# Editing a minibinder against a Vibrio Hpt domain-containing protein

The target is an Hpt domain-containing protein from Vibrio.

Target sequence: MINVIELELYEPLLDEKVLKRLIKDTDIETVELAIDSYLKESMTRLERIHLAFGNNDIDTLELELHTLGNIALTFGNKRLARIVMDTENCLRIENNLEAQKRLRALPSVAQKSFNTLIQMRCNNFI

Starting binder: MKTKKEREEQEDKDFEVLWAVLQALKDGDKETARKLIEDYLANPDSVLEEEKLDLEEQLKDLQ

A model of the two together, with the target as the first chain:
């Protein structure tokens, strides 16, 4: 139970190299706007995951977990990406116990991931 | 002392509190998020020990 979540803890909440590259490729103001859009989109997808889990809508769960994993990687939230991708795989192989453990941990991991990103304001990279 | 079924029922309630905190933060309602966390940490029935530690850290950030 907790040991599986500990394996995902090997991934950082935030990979700062990803953000530094985004700033280098654009600018700090663009990245701040992109972070705001990412946070809003991610919280909306998390709400869909929550509803789909309650409705036992596995197809929607797999789609939203997959998409959230991709956008989390884009912004360097690697732990969030890892847990949602592992959850998607658990669902695909019908390991419902391990999927449920990860889905229960998901709101905590997501909030820590987003808070780390917010507190790492783009100007702190300077 | 909780039976297995009673513990699972409490875990489900605890799980819904975690989702409610996330929803409050999505809405920008830090006051509601703070109160939800405080009420959860004060509730002697709550059972998700590692999530309690995470919520204690998050409460500090909601100052």
């Amino acid at each position: 139970m907790i040991n599986v979540i500990e394996l995902e803890l090997y991934e950082p909440l935030l990979d700062e190299k990803v953000l530094k590259r985004l700033i280098k490729d654009t600018d700090i103001e663009t990245v701040e706007l992109a972070i705001d859009s990412y946070l809003k989109e991610s919280m909306t997808r998390l709400e869909r995951i929550h509803l789909a889990f309650g409705n036992n809508d596995i197809d929607t769960l797999e789609l939203e977990l997959h998409t959230l994993g991709n956008i989390a990687l884009t912004f360097g939230n690697k732990r969030l990406a890892r847990i949602v991708m592992d959850t998607e795989n658990c669902l695909r192989i019908e390991n419902n116990l391990e999927a449920q453990k990860r889905l229960r941990a998901l709101p905590s991991v997501a909030q820590k991931s987003f808070n780390t990103l917010i507190q790492m304001r783009c100007n702190n990279f300077i | 002392m909780k039976t297995k079924k009673e513990r699972e029922e409490q875990e489900d309630k605890d799980f819904e509190v975690l989702w409610a905190v996330l929803q409050a933060l999505k809405d920008g309602d830090k006051e509601t998020a703070r109160k939800l966390i405080e009420d959860y940490l004060a509730n002697p029935d709550s059972v998700l020990e590692e999530e309690k530690l995470d919520l204690e850290e998050q409460l500090k950030d909601l100052q």

All structures and changes in binding described here are predictions, not measurements.

## Round 1: F15T and A33Q

Binder Phe15, in helix 1, rests against target Arg104, while binder Ala33, in helix 2, has no lasting contact with the target. The F15T and A33Q change seems to help predicted binding greatly, and the pair becomes the baseline.

Thr15 only grazes target Arg104 and Pro107, and Gln33 finds no steady partner. Elsewhere, binder Leu18 gains a backbone hydrogen bond to target Gln111 and binder Leu22 meets target Phe114, though binder Gln58 loses its packing against Gln111. Removing the bulky ring may let helix 1 settle better, but neither edit is tested alone.

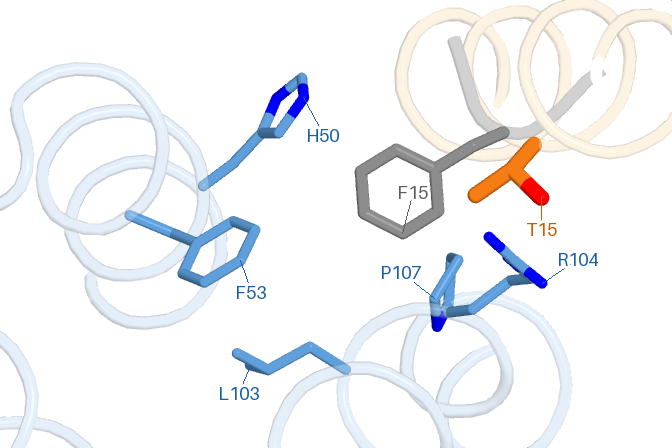
F15T near target Arg104 and Pro107, with the old side chain gray, the new one orange and target residues blue. Throughout, dashed lines are the polar contacts of just the one model drawn; some don't hold up in repeat predictions, and the text doesn't count them.

## Round 2: L22F

Binder Leu22, in helix 1, nestles among target Pro107, Gln111 and Phe114. Computed for L22F: much weaker binding to the target. The baseline keeps leucine.

The variant cannot be placed reliably, so its contacts are unknown. A rigid aromatic ring may fit poorly where the smaller, branched leucine sits.

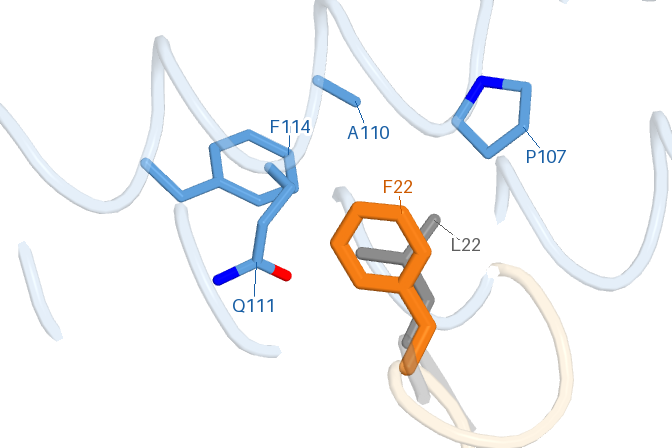
L22F beside target Pro107, Ala110, Gln111 and Phe114.

## Round 3: E11S and K26H

In binder helix 1, Glu11 brushes target Arg104, while Lys26 lies along target Met43 and Thr44 and forms a salt bridge with Glu47. Introduced into the binder, E11S and K26H give a predicted affinity that is severely compromised. Both are dropped.

Ser11 still brushes Arg104. His26 keeps Met43 but loses Thr44 and the salt bridge, and binder Gln23 now leans on Glu47. The lost charge pair is a plausible cause, since histidine is shorter than lysine and mostly neutral, though E11S may contribute.

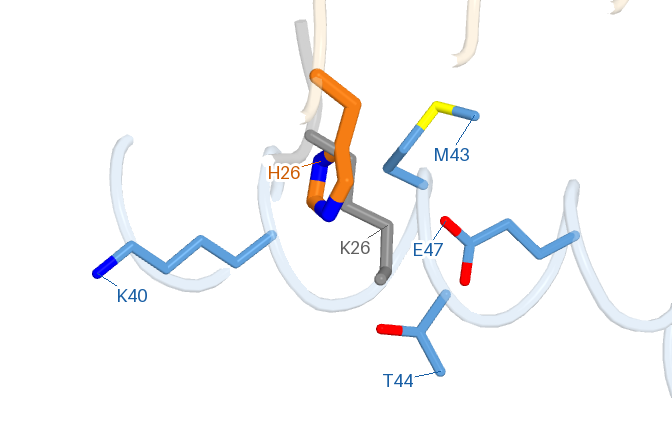
K26H with target Met43, Thr44 and Glu47.

## Round 4: Q58I

Binder Gln58, in helix 3, hydrogen-bonds to target Gln111 and touches Asn115. In comparison to the baseline, the binder carrying Q58I shows essentially no change in predicted affinity. The baseline stays as it is.

Ile58 sits against both target residues without the hydrogen bond. Nonpolar packing may roughly repay the lost polar interaction.

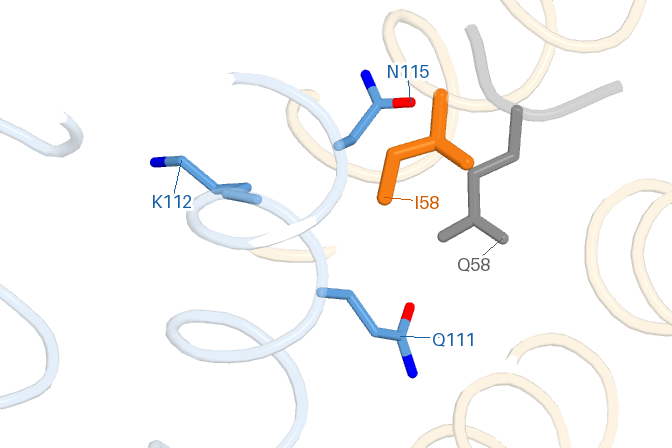
Q58I near target Gln111, Lys112 and Asn115.

## Round 5: E16H and W19Q

In binder helix 1, Glu16 hydrogen-bonds to target His50, and Trp19 spreads across target Leu46, His50, Leu106 and Pro107. By the model's reckoning, the variant with E16H and W19Q is a far weaker binder than the baseline. It is set aside.

No trustworthy bound arrangement emerges. Glutamine probably cannot cover this largely hydrophobic patch as the broad indole does, although the effect of replacing Glu16 cannot be separated out.

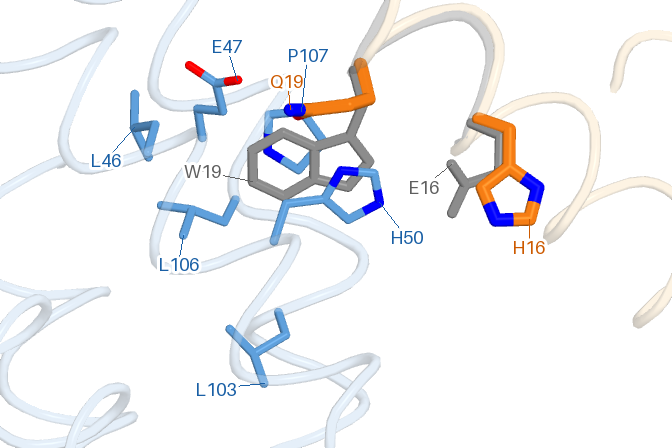
W19Q and E16H, laid onto the earlier design's pose, with target Leu46, His50, Leu106 and Pro107.

## Round 6: T15H

Binder Thr15 makes only glancing contact with target Arg104 and Pro107. With T15H, the modelled complex seems more loosely bound. Threonine stays.

His15 presses against Arg104 and hydrogen-bonds to its backbone, so the added contacts do not explain the loss. Both histidine and phenylalanine appear in poorer designs than threonine, suggesting that a ring here hinders the seating of the helix.

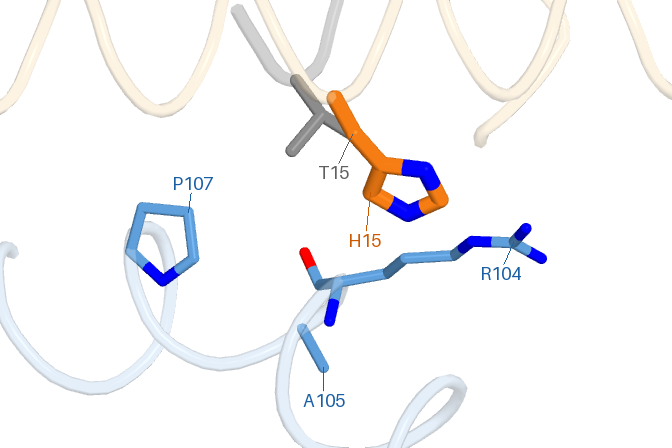
T15H beside target Arg104, Ala105 and Pro107.

## Round 7: D12N

Binder Asp12, in helix 1, forms a salt bridge with target Arg104. The D12N change seems to do almost nothing to predicted binding, and it is not carried forward.

Asn12, similar in size but uncharged, just skims Arg104. The salt bridge may be worth little, as is common for charge pairs exposed to water.

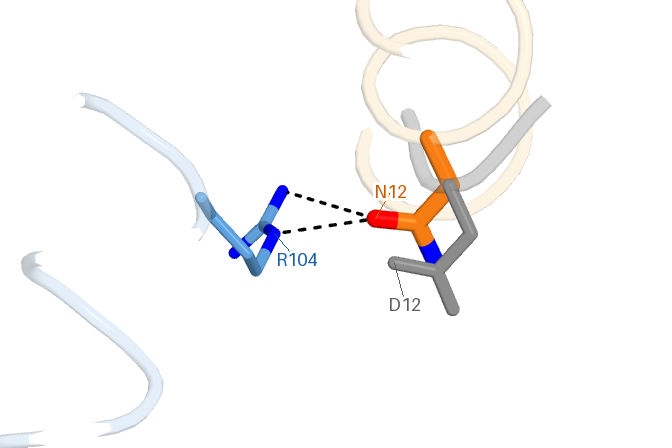
D12N next to target Arg104.

## Round 8: L25M

Binder Leu25, late in helix 1, leans on target Met43. Computed for L25M: tighter binding to the target. The edit joins the baseline.

Met25 has the same partner, so the contacts offer no clear explanation. Its longer, more flexible side chain may conform better to the target surface.

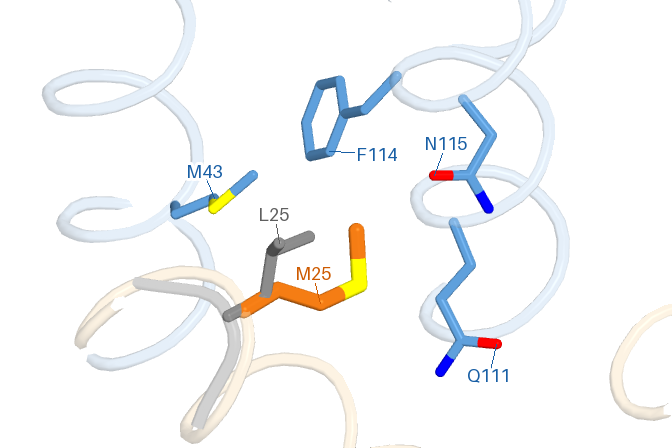
L25M with target Met43, Gln111 and Phe114.

## Round 9: D12Q and L48I

Binder Asp12 pairs with target Arg104, while binder Leu48, in a loop, has no steady target partner. Introduced together, D12Q and L48I give a computed affinity that is compromised. Neither is kept.

Gln12 loses touch with the target, and Ile48 reaches target Ile2. The salt bridge to target Lys112 passes from binder Asp54 to binder Glu51. Asp54 gains a hydrogen bond to target Gln111, while binder Leu18 loses its backbone bond there. Since removing the charge at position 12 is tolerated in round 7, this rearrangement seems a likelier cause than charge loss alone.

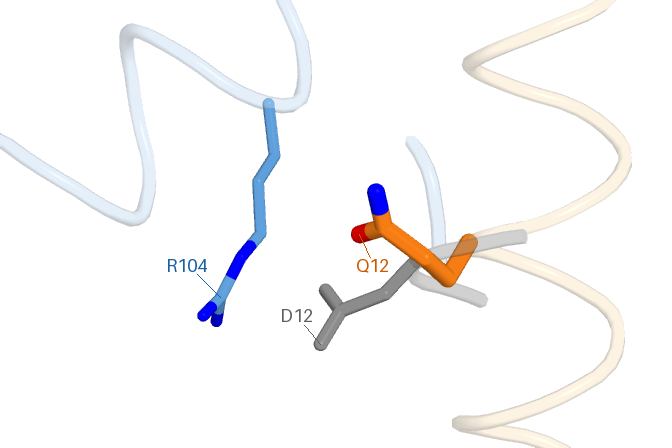
D12Q with target Arg104.

## Round 10: D54V and Q58F

In binder helix 3, Asp54 lies against target Lys112 in a salt bridge, and Gln58 hydrogen-bonds to target Gln111 and touches Asn115. In comparison to the baseline, the binder carrying D54V and Q58F shows a loss of predicted affinity. The baseline is unchanged.

Val54 still touches Lys112, and Phe58 covers Gln111 and Asn115, but neither side chain can supply the old polar interaction. Binder Asp61 gains a hydrogen bond to Asn115, while binder Leu18 loses its backbone bond to Gln111. The polar losses probably outweigh the gains, with each edit's share unknown.

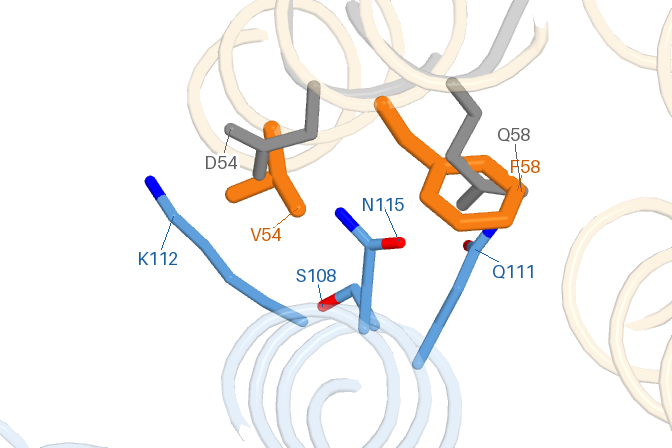
Q58F and D54V near target Ser108, Gln111, Lys112 and Asn115.

## Round 11: E51Q and Q58I

In binder helix 3, Glu51 rests on target Ser108, and Gln58 engages target Gln111 and Asn115. By the model's reckoning, the variant with E51Q and Q58I is a far stronger binder than the baseline. Both edits are carried forward.

Gln51 now meets target Ala105, and Ile58 lies against target Gln111 and Lys112. The backbone hydrogen bond to Gln111 moves from binder Leu18 to Leu22, which also trades target Ala110 for Met43. Binder Glu11 closes on target Arg104, and binder Trp19 leaves target Leu106.

These scattered changes suggest that the whole binder reseats. Q58I alone is neutral in round 4, before L25M, so the gain may come from E51Q or from the combination.

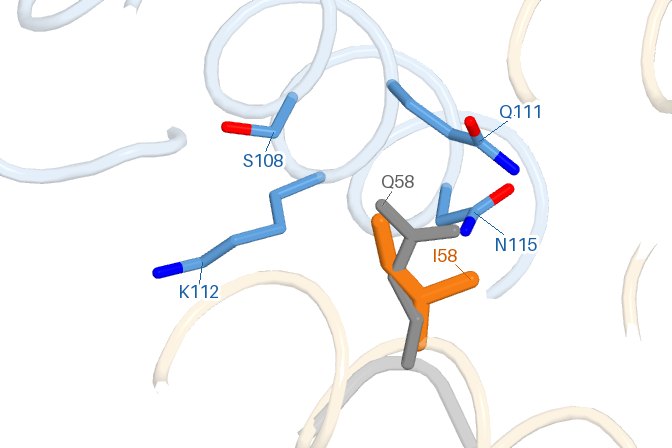
Q58I, with the old binder laid onto the new pose, near target Ser108, Gln111, Lys112 and Asn115.

## Round 12: M25T and I58F

Binder Met25 now contacts target Gln111 and Phe114, and binder Ile58 contacts target Gln111 and Lys112. With M25T and I58F, the predicted complex seems much more loosely bound. Both are discarded.

Thr25 touches target Met43 and hydrogen-bonds to Gln111 but misses Phe114, while Phe58 exchanges Lys112 for target Asn115. Binder Trp19 and Leu22 pick up target Leu106 and Leu46, respectively. However, binder Gln33 and Leu22 lose their hydrogen bonds to Gln111, and binder Gln51 leaves target Ala105. Shortening one side chain while enlarging the other may disturb the fit around Gln111.

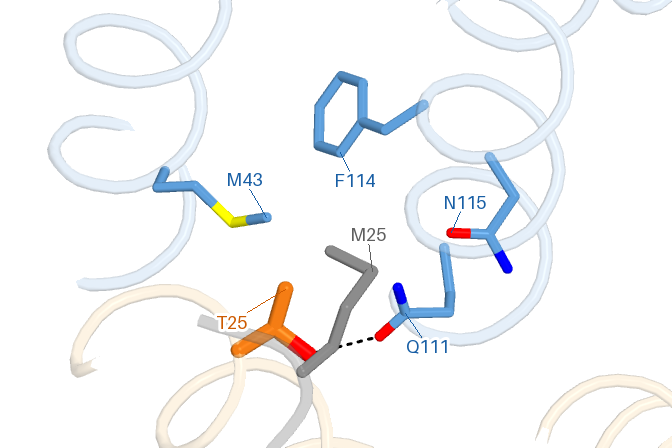
M25T among target Met43, Gln111, Phe114 and Asn115.

## Round 13: M25S and Q51W

Binder Met25 spans target Gln111 and Phe114, and binder Gln51 sits on target Ala105. The M25S and Q51W change seems to hurt predicted binding badly. The baseline stands.

Ser25 scarcely reaches Gln111, while Trp51 covers target Ala105 and Ser108. Binder Trp19 regains target Leu106, but binder Asp54 and Glu57 lose their packing against target Ser108 and Lys112, respectively. A short residue at 25 again accompanies a large loss, suggesting that reach matters, though the bulky tryptophan may also displace helix 3.

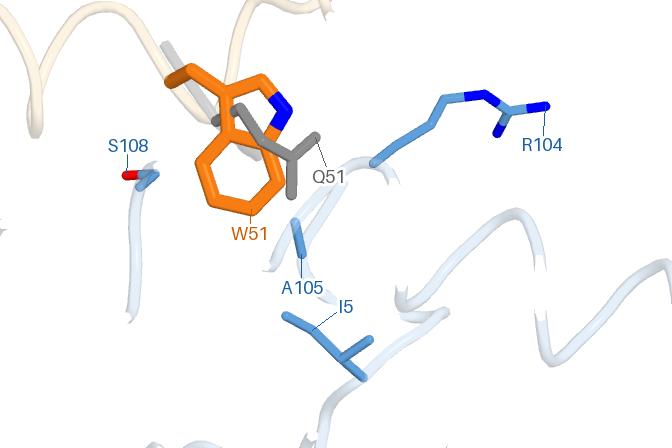
Q51W near target Ile5, Arg104, Ala105 and Ser108.

## Round 14: L22F and I58V

Binder Leu22 contacts target Met43, Pro107 and Gln111, with a backbone hydrogen bond to the last. Binder Ile58 touches target Gln111 and Lys112. Computed for L22F with I58V: much weaker binding to the target. Neither edit is retained.

Phe22 faces target Met43, Leu46 and Phe114, giving up Pro107 and Gln111, and binder Met25 loses Phe114. Val58 keeps only Gln111. Given round 2, the ring is the likelier culprit, perhaps by crowding out Met25, although the smaller valine may add to the loss.

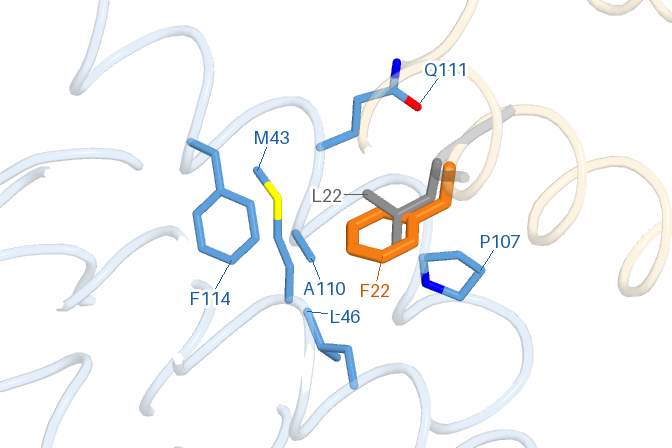
L22F with target Met43, Leu46, Pro107, Gln111 and Phe114.

## Round 15: E50D

Binder Glu50, in helix 3, lightly brushes target Ile5. Introduced into the binder, E50D gives an expected affinity that is sharply compromised. Glutamate stays.

Asp50 has no lasting target contact. Binder Leu22 loses its backbone hydrogen bond to target Gln111, and binder Asp54 its hydrogen bond to target Ser108. The local contact hardly explains so large an effect. Aspartate favors helices less than glutamate does and may unsettle helix 3.

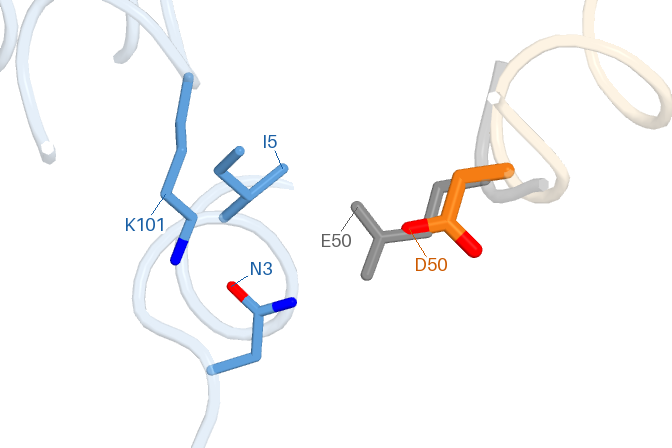
E50D with target Asn3, Ile5 and Lys101.

## Round 16: W19T and Q23Y

In binder helix 1, Trp19 covers target Leu46, His50 and Pro107, and Gln23 grazes target Glu47. In comparison to the baseline, the binder carrying W19T and Q23Y shows a large loss of predicted affinity. The pair is dropped.

Its placement on the target is too uncertain to assign contacts. As in round 5, losing the indole is the likely reason, but Trp19 is never replaced alone.

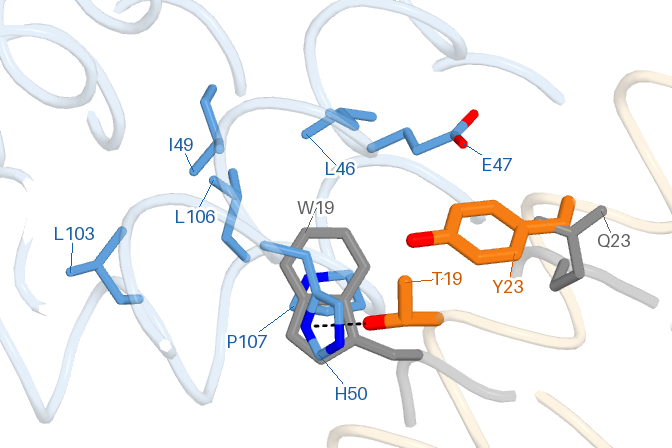
W19T and Q23Y near target Leu46, Glu47, His50 and Pro107.

## The final design and what the target wants

The best design is the baseline from round 11, carrying F15T, L25M, A33Q, E51Q and Q58I. It is predicted to bind far better than the start, and its interface is modelled with confidence.

Final binder: MKTKKEREEQEDKDTEVLWAVLQAMKDGDKETQRKLIEDYLANPDSVLEEQKLDLEEILKDLQ

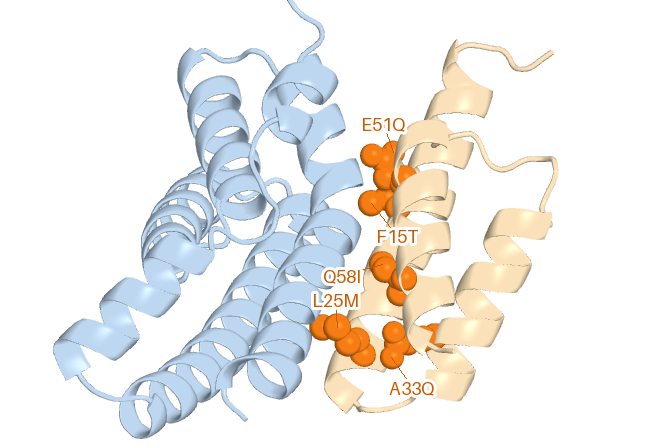
The whole final complex, with the target pale blue, the binder pale orange and side chains that differ from the start as orange spheres.

The predictions favor a hydrophobic stripe on binder helix 1: Leu18 against target Pro107, a broad Trp19 over target Leu46, His50 and Pro107, an aliphatic Leu22 among target Met43, Pro107 and Gln111, and a long, flexible Met25 reaching target Phe114. A small residue such as threonine appears to suit binder position 15.

Polar partners surround this stripe. Binder Lys26 pairs with target Glu47, binder Glu16 with target His50, and binder Gln33 with target Gln111. Binder Glu11 and Asp12 face target Arg104, although the charge at 12 appears dispensable. On binder helix 3, the favored combination is Glu50, neutral Gln51, acidic Asp54 and Glu57 toward target Lys112, and Ile58 against target Gln111 and Lys112.

Single edits argue against phenylalanine at binder position 22, histidine at 15 and aspartate at 50. Paired edits caution, less certainly, against replacing Trp19, shortening Met25, removing the charge at 26 or 54, and putting phenylalanine at 58 or tryptophan at 51. Overall, the predictions favor side chains sized to let helices 1 and 3 sit against the target together, more than bulk that merely adds a local contact.